User: The target is a nuclear transport factor 2 family protein from Henriciella: MPQFPQLWEIEKQLWTGPAEDYDKLMAENCVMVFPLPAGILSRDAIIETVKMAPRWDDVEIDSVSEIQSSETTVTLAYVGRGLKGSDTYEAYCSSTYVCTDGDWRIVQHQQTPA

The starting design is a 94-residue minibinder: GEEERERAIEELSAAADRTLAAVDAGEPIDEPFDAFVAVFERVIAESSPEELDEFYDQARADRDFQRKLVELVRRAPAEAAGEIVSVFLGDFIF

A model of the two together, with the target as the first chain:
Amino acid sequence: MPQFPQLWEIEKQLWTGPAEDYDKLMAENCVMVFPLPAGILSRDAIIETVKMAPRWDDVEIDSVSEIQSSETTVTLAYVGRGLKGSDTYEAYCSSTYVCTDGDWRIVQHQQTPA
Amino acid sequence: GEEERERAIEELSAAADRTLAAVDAGEPIDEPFDAFVAVFERVIAESSPEELDEFYDQARADRDFQRKLVELVRRAPAEAAGEIVSVFLGDFIF
């Protein structure tokens, strides 16, 4: 059983959910790193991108690791497979979460396409 | 064909340069960024689905153009950045 099941639920929510979920679940200083040409996106650019893009219907997550670097910092690593209709996308992913006042928020996400 | 796709990428690159120059000067990006978008709109309107796929493949393989897009995405206002990312990476975004 994962030590942080709530973080995996947030991870799935970020794959499939609308921009309003990102506004709630991202830390103020969040950055995400995507394949070119997106590169490094800050919080507002991420939200604008999610508003414009179709969302994933589902994501399959496997090959998981949880790395707790402090009481309030956890990094997830996994293989993510996004499903959008009949199309699939597979990437090696990492996400870092920080807990402030009992609330976990994502501060980092990165994808390396398979 | 390939020459037409290369010309479109060159036009996009030039508009991106003008957009970045406006950012550097602290000026509105509206005119050069609208020119950037207009090239995409022309490519979409004039291309079959197959030709459009080839355009995106050629753009992704052009290292200099990709570096310029990364700078534009990183430095432009969030709405312009989001538009570029959604066009080029809509299928890969988180």
């Amino acid at each position: 059983m994962p030590q942080f099941p709530q973080l995996w639920e947030i991870e799935k929510q970020l794959w499939t959910g609308p921009a309003e979920d990102y506004d709630k679940l991202m830390a103020e200083n969040c950055v995400m790193v995507f394949p070119l040409p997106a590169g490094i996106l800050s919080r507002d650019a991420i939200i604008e991108t999610v508003k414009m893009a179709p969302r994933w219907d589902d994501v399959e997550i496997d090959s998981v690791s949880e790395i707790q670097s402090s009481e309030t910092t956890v990094t997830l690593a996994y293989v993510g497979r996004g499903l959008k209709g009949s199309d699939t996308y597979e990437a090696y992913c990492s996400s870092t979460y920080v807990c402030t006042d009992g609330d976990w928020r994502i501060v980092q996400h990165q994808q390396t396409p398979a | 064909g390939e020459e037409e796709r290369e010309r479109a990428i060159e036009e996009l690159s030039a508009a991106a340069d003008r957009t970045l120059a406006a950012v550097d000067a602290g000026e509105p990006i509206d005119e050069p960024f609208d020119a950037f978008v207009a090239v995409f709109e022309r490519v979409i309107a004039e291309s079959s689905p197959e030709e459009l796929d080839e355009f995106y493949d050629q753009a992704r393989a052009d290292r200099d153009f990709q570096r310029k897009l990364v700078e534009l995405v990183r430095r432009a206002p969030a709405e312009a950045a989001g538009e570029i990312v959604s066009v080029f990476l809509g299928d890969f975004i988180f």

How does it sit on the target?

Reply: The prediction finds no reliable placement for it. All structures and binding outcomes here are computed, with no experiment behind them.

User: Would the binder edit L89N be expected to raise or lower binding?

Reply: Raise it greatly, by prediction, making this mutant the running best. The binder now takes a definite position, with its loop residue Asn89 resting on target Ala38 and hydrogen-bonding to the backbone of target Pro35 and Ala38. Leucine's side chain cannot form those bonds, so the amide probably anchors the binder.

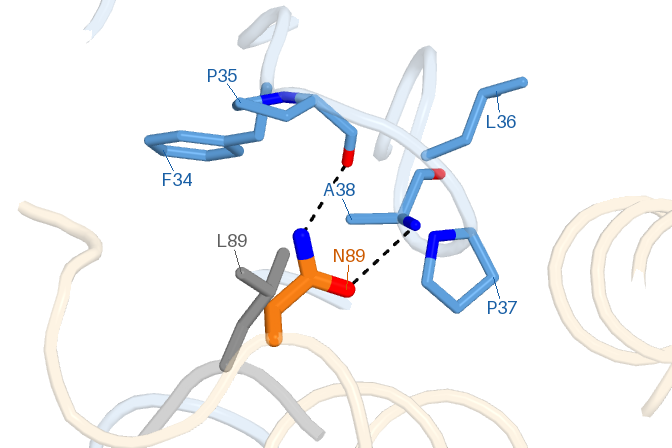
L89N beside target residues Phe34 to Ala38, with the old side chain gray, the new one orange and the target's residues blue. Throughout, dashed lines are the polar contacts of just the one model drawn; the text counts only contacts that most of the models share.

User: What does L69I do to affinity?

Reply: It lowers predicted affinity, so Leu69 stays. From the binder's fourth helix, leucine lies against target Pro37, which isoleucine only grazes. Binder Gln66 gains contact with target Leu36, but binder Val73 loses target Ala38. Branching nearer the backbone seems to spoil the fit.

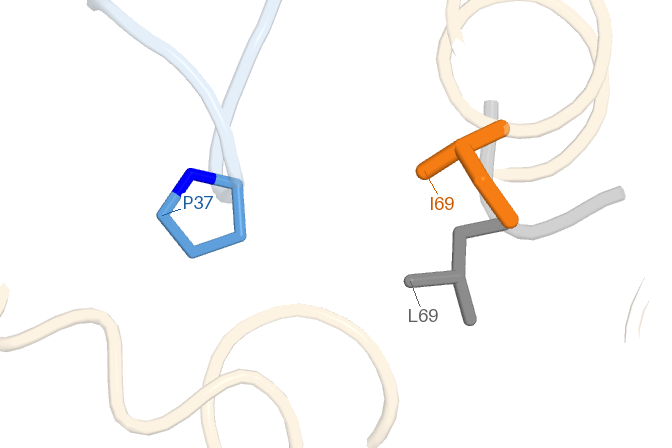
L69I beside target Pro37.

User: Does E79D compromise recognition of the target?

Reply: No, predicted recognition is about the same, and Glu79 stays. In the binder's fifth helix, glutamate rests on target Met52, while the shorter aspartate only brushes target Glu48 and Met52. That packing appears to matter little.

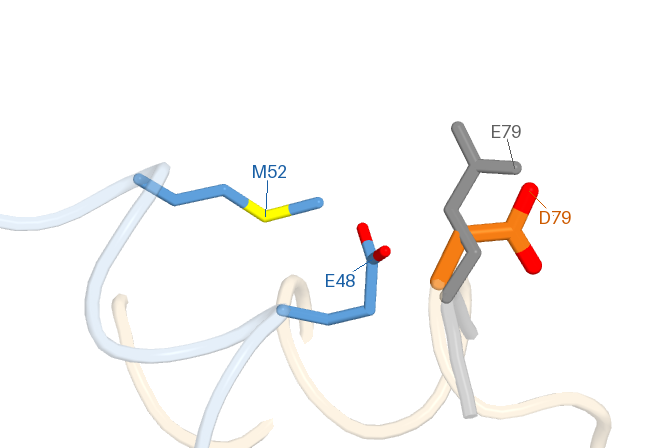
E79D beside target Glu48 and Met52.

User: Relative to the running best, would I93L raise or lower binding?

Reply: Neither, by prediction, so Ile93 remains. Either isomer in the binder's tail contacts target Phe34 and makes a backbone hydrogen bond to target Trp56.

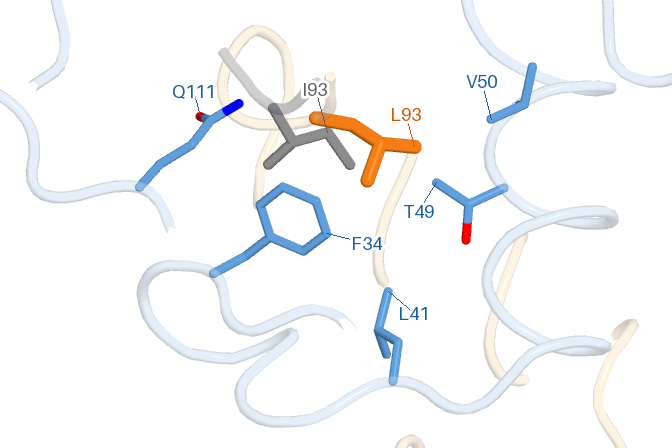
I93L with target Phe34, Leu41, Thr49, Val50 and Gln111.

User: What do V85G and F94L together do to affinity?

Reply: They sharply lower predicted affinity, and neither is kept. The binder no longer has a reliable placement. In the running best, its Val85 sits against target Ala38, Leu41 and Thr49, and its Phe94 among target residues including Trp15, Tyr22 and Phe34. Both edits remove nonpolar surface, and either could be responsible.

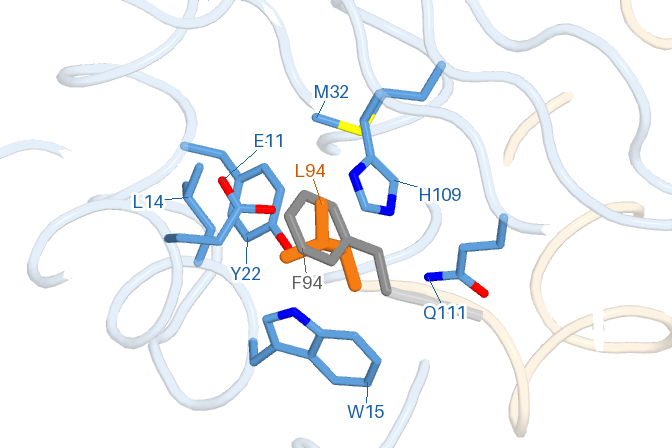
F94L with target residues including Trp15, Tyr22, Met32 and His109.

User: Do E79R, D91P and F94P compromise recognition?

Reply: No, predicted recognition improves, and this becomes the running best. Binder Arg79 only skims target Met52, where glutamate packed. Binder Pro91 trades aspartate's salt bridge with target Lys84 for packing on target Trp56 and Tyr89. Binder Pro94 keeps target Tyr22, Met32, Phe34 and the backbone bond to Arg55, while exchanging target Glu11, Leu14, Trp15 and His109 for Ile46, Thr49 and Val50.

Elsewhere, binder Ser86 gains target Met52 and Ala53, binder Phe88 leaves target Pro37, and binder Ile93 loses its bond to target Trp56. The prolines may stiffen the tail against a nonpolar surface, but no single edit can take the credit.

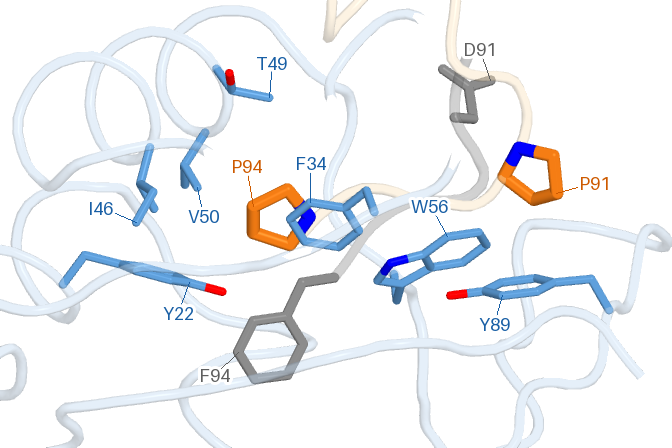
F94P and D91P with target residues including Tyr22, Phe34, Trp56 and Tyr89.

User: Would E83Y raise or lower binding?

Reply: Raise it, by prediction, so it is carried forward. Both side chains lie against target Met52, so the contacts alone don't explain the gain. An aromatic ring may suit methionine better than a carboxylate does.

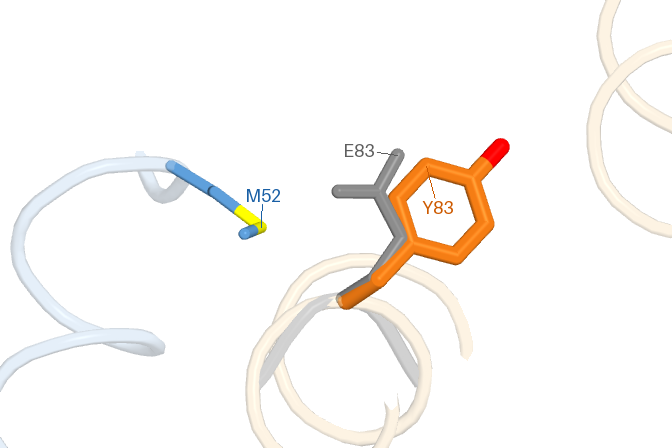
E83Y beside target Met52.

User: What does L69K do to affinity?

Reply: Predicted affinity falls steeply, so Leu69 stays. Lysine still reaches target Pro37, but brings a charge to a nonpolar contact. The tail also shifts: binder Ile93 gains target Ala53 and switches its backbone bond from target Gln111 to Trp56, while binder Pro94 loses target Met32 and Ile46. Since isoleucine also fares worse, leucine's shape probably matters alongside its hydrophobicity.

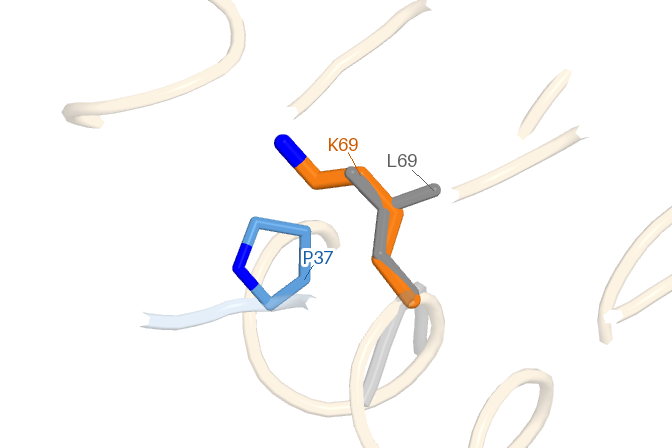
L69K beside target Pro37.

User: Do A78L, F92P and P94E compromise recognition?

Reply: Yes, severely in the prediction, and all are dropped. Binder Leu78 adds target Ala45 to alanine's contact with Asp44. Binder Pro92 gives up phenylalanine's packing on target Pro35, Tyr89 and Pro113. Binder Glu94 hydrogen-bonds to target Tyr22 and His109, but leaves proline's largely nonpolar site and approaches the negative charge of target Glu11. Lost packing and repulsion could both contribute.

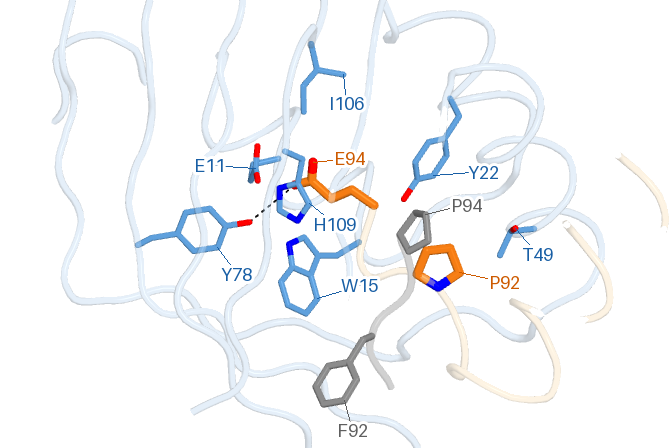
P94E and F92P with target residues including Glu11, Trp15, Tyr22 and His109.

User: Would A78P with V87K raise or lower binding?

Reply: The pair is expected to raise it, and joins the running best. Binder Pro78 touches target Asp44 as alanine does. Binder Lys87 just grazes target Met52, where valine has no steady contact, and binder Pro94 loses target Thr49. These contacts don't explain the improvement.

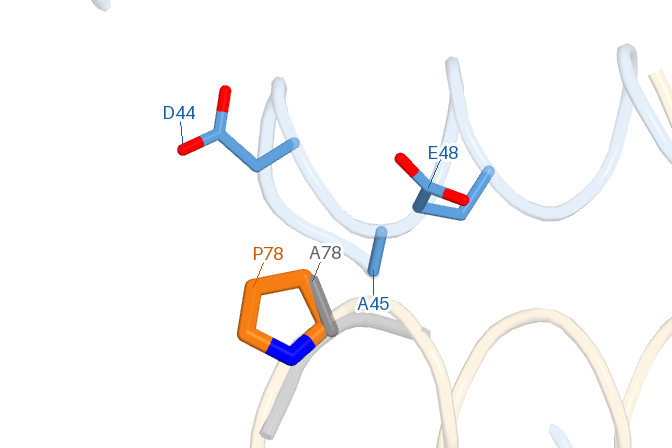
A78P beside target Asp44, Ala45 and Glu48.

User: What does I93L do to affinity in this background?

Reply: Nothing meaningful; predicted affinity holds steady, and Ile93 stays. Both residues bond to target Gln111 through the backbone, which may explain the tolerance. Binder Pro94 regains target Thr49 but loses Met32 and Ile46.

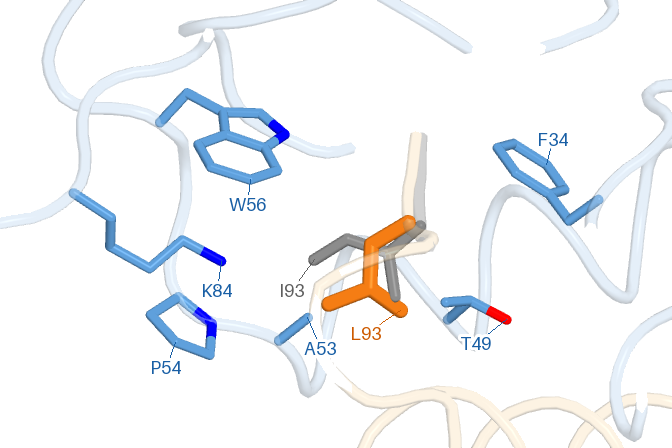
I93L with target residues including Phe34, Ala53, Pro54 and Trp56.

User: Do P78L and R79K compromise recognition?

Reply: Yes, predicted recognition weakens, so neither is kept. Binder Leu78 reaches target Ala45 as well as Asp44, and binder Val73 gains target Pro37, but binder Lys79 only skims target Glu48, where arginine packs. Losing that contact or proline's rigidity may outweigh the additions.

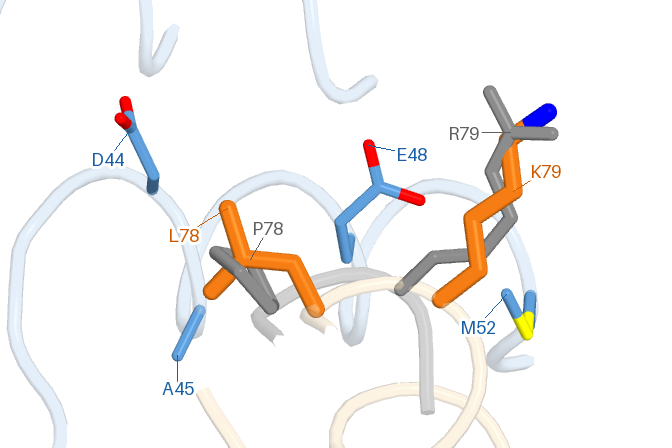
P78L and R79K beside target Asp44, Ala45, Glu48 and Met52.

User: Would V85L raise or lower binding?

Reply: Lower it greatly, by prediction, so Val85 stays. Valine nestles among target Ala38, Leu41 and Thr49, whereas the leucine mutant cannot be placed with confidence. The site probably lacks room for a longer side chain.

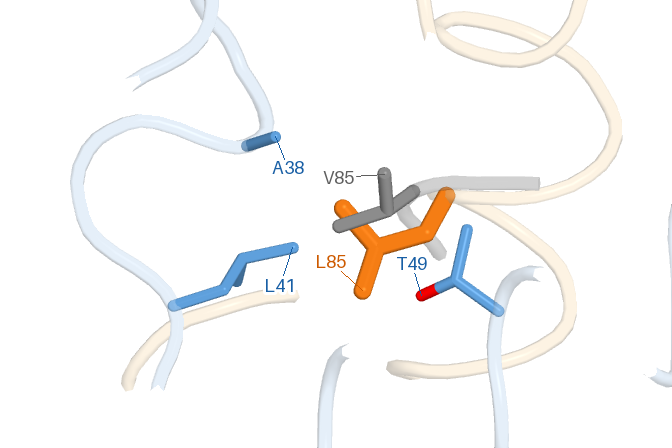
V85L with target Ala38, Leu41 and Thr49.

User: What does A81V do to affinity?

Reply: Modelled affinity hardly moves, and Ala81 remains. Valine rests on target Ala45, which alanine scarcely reaches, but the added contact brings no evident benefit.

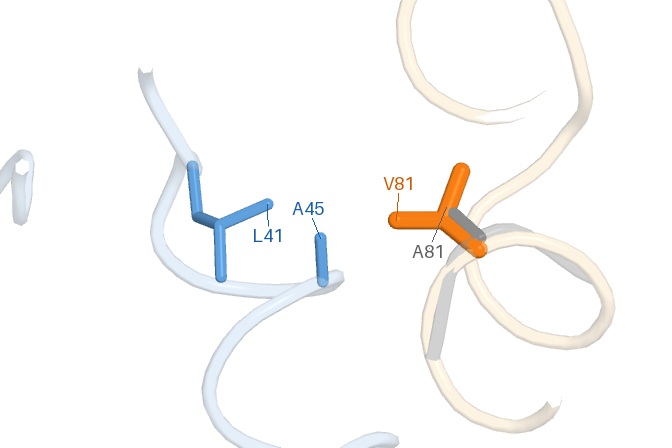
A81V beside target Leu41 and Ala45.

User: Do G82Y and F92V compromise recognition?

Reply: Yes, predicted recognition is far worse, and both are dropped. Binder Tyr82 presses on target Ala45, Glu48 and Met52, which glycine only brushes, while binder Pro78, Arg79 and Tyr83 lose their packing. Binder Val92 keeps target Pro35 and Tyr89 and adds a backbone bond to Gln111, but loses Pro113. Despite some new contacts elsewhere, tyrosine may wedge the helix away, though removing the ring at 92 could also be costly.

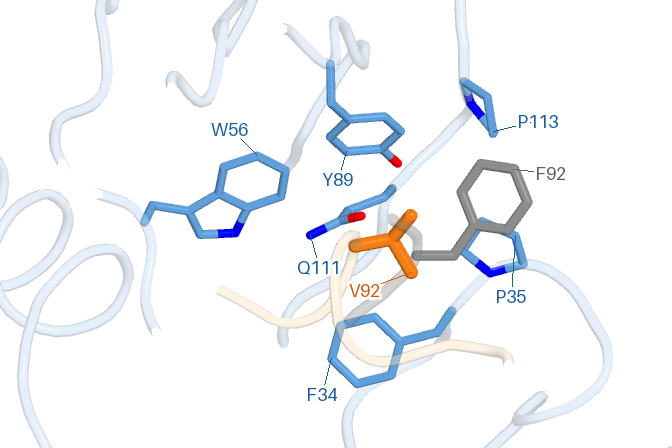
F92V with target residues including Pro35, Tyr89, Gln111 and Pro113.

User: Would V73K, P78E and N89L raise or lower binding?

Reply: They are predicted to lower it drastically, so none is kept. No dependable placement remains. Binder Leu89 cannot make asparagine's hydrogen bonds, a likely cause given the effect of L89N alone. Binder Lys73 also puts a charge where valine meets target Ala38, and binder Glu78 could repel target Asp44.

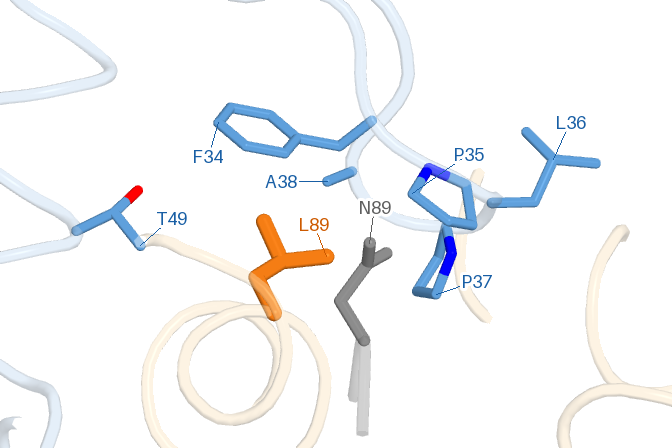
N89L with target Phe34 to Ala38 and Thr49.

User: What do G82A, P91D and F92Q do to affinity?

Reply: They greatly lower computed affinity, and the running best stands. Binder Ala82 packs against target Glu48, Thr49 and Met52, but binder Asp91 barely reaches target Tyr89, where proline rests, and binder Gln92 loses target Pro113. Among other shifts, binder Ile93 gains target Phe34 but loses its bond to Gln111. The polar replacements may suit this ring-rich surface poorly, or alanine may crowd the helix.

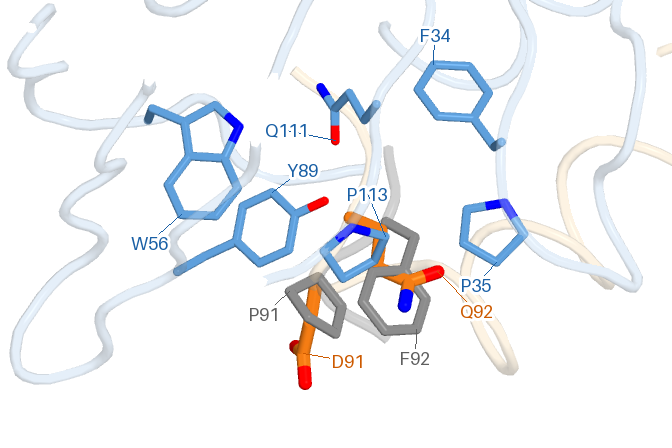
F92Q and P91D with target residues including Pro35, Trp56, Tyr89 and Pro113.

User: Which design is best overall?

Reply: The one carrying A78P, E79R, E83Y, V87K, L89N, D91P and F94P, which has a confidently modelled interface and is predicted to bind far better than the start: GEEERERAIEELSAAADRTLAAVDAGEPIDEPFDAFVAVFERVIAESSPEELDEFYDQARADRDFQRKLVELVRRAPPRAAGYIVSKFNGPFIP

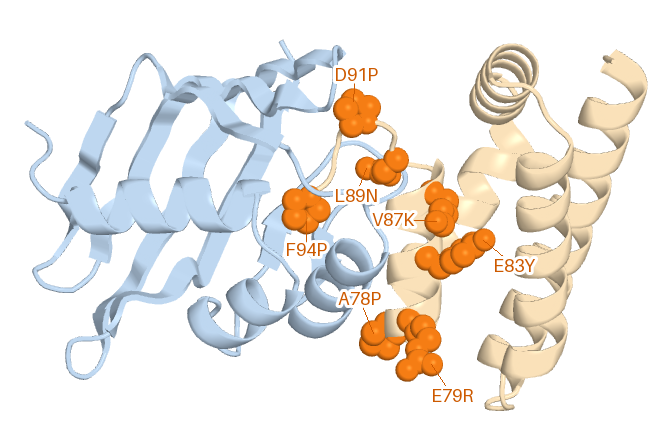
The whole final complex, with the target pale blue, the binder pale orange and side chains that differ from the start as orange spheres.

User: What does this target want from a binder?

Reply: The predictions favor a close fit around the target's Pro35 to Ala38 loop: binder Asn89 bonding to its backbone, with Leu69, Val70, Val73 and a compact Val85 supplying nonpolar packing. Along the binder's fifth helix, they favor Tyr83 against target Met52. Binder Pro78, Arg79, Lys87 and a small residue at 82 are supported only by combined edits.

The same caution applies to the binder's tail, where the favored arrangement has Pro91 and Phe92 on target Tyr89, and Pro94 among target Tyr22, Met32, Phe34, Ile46 and Val50. Binder positions 81 and 93 tolerate the conservative swaps tried.

The predictions argue against leucine at binder positions 85 or 89, isoleucine or lysine at 69 and, less certainly, bulk at 82, losing the aromatic ring at 92, or acidic side chains at 91 and 94.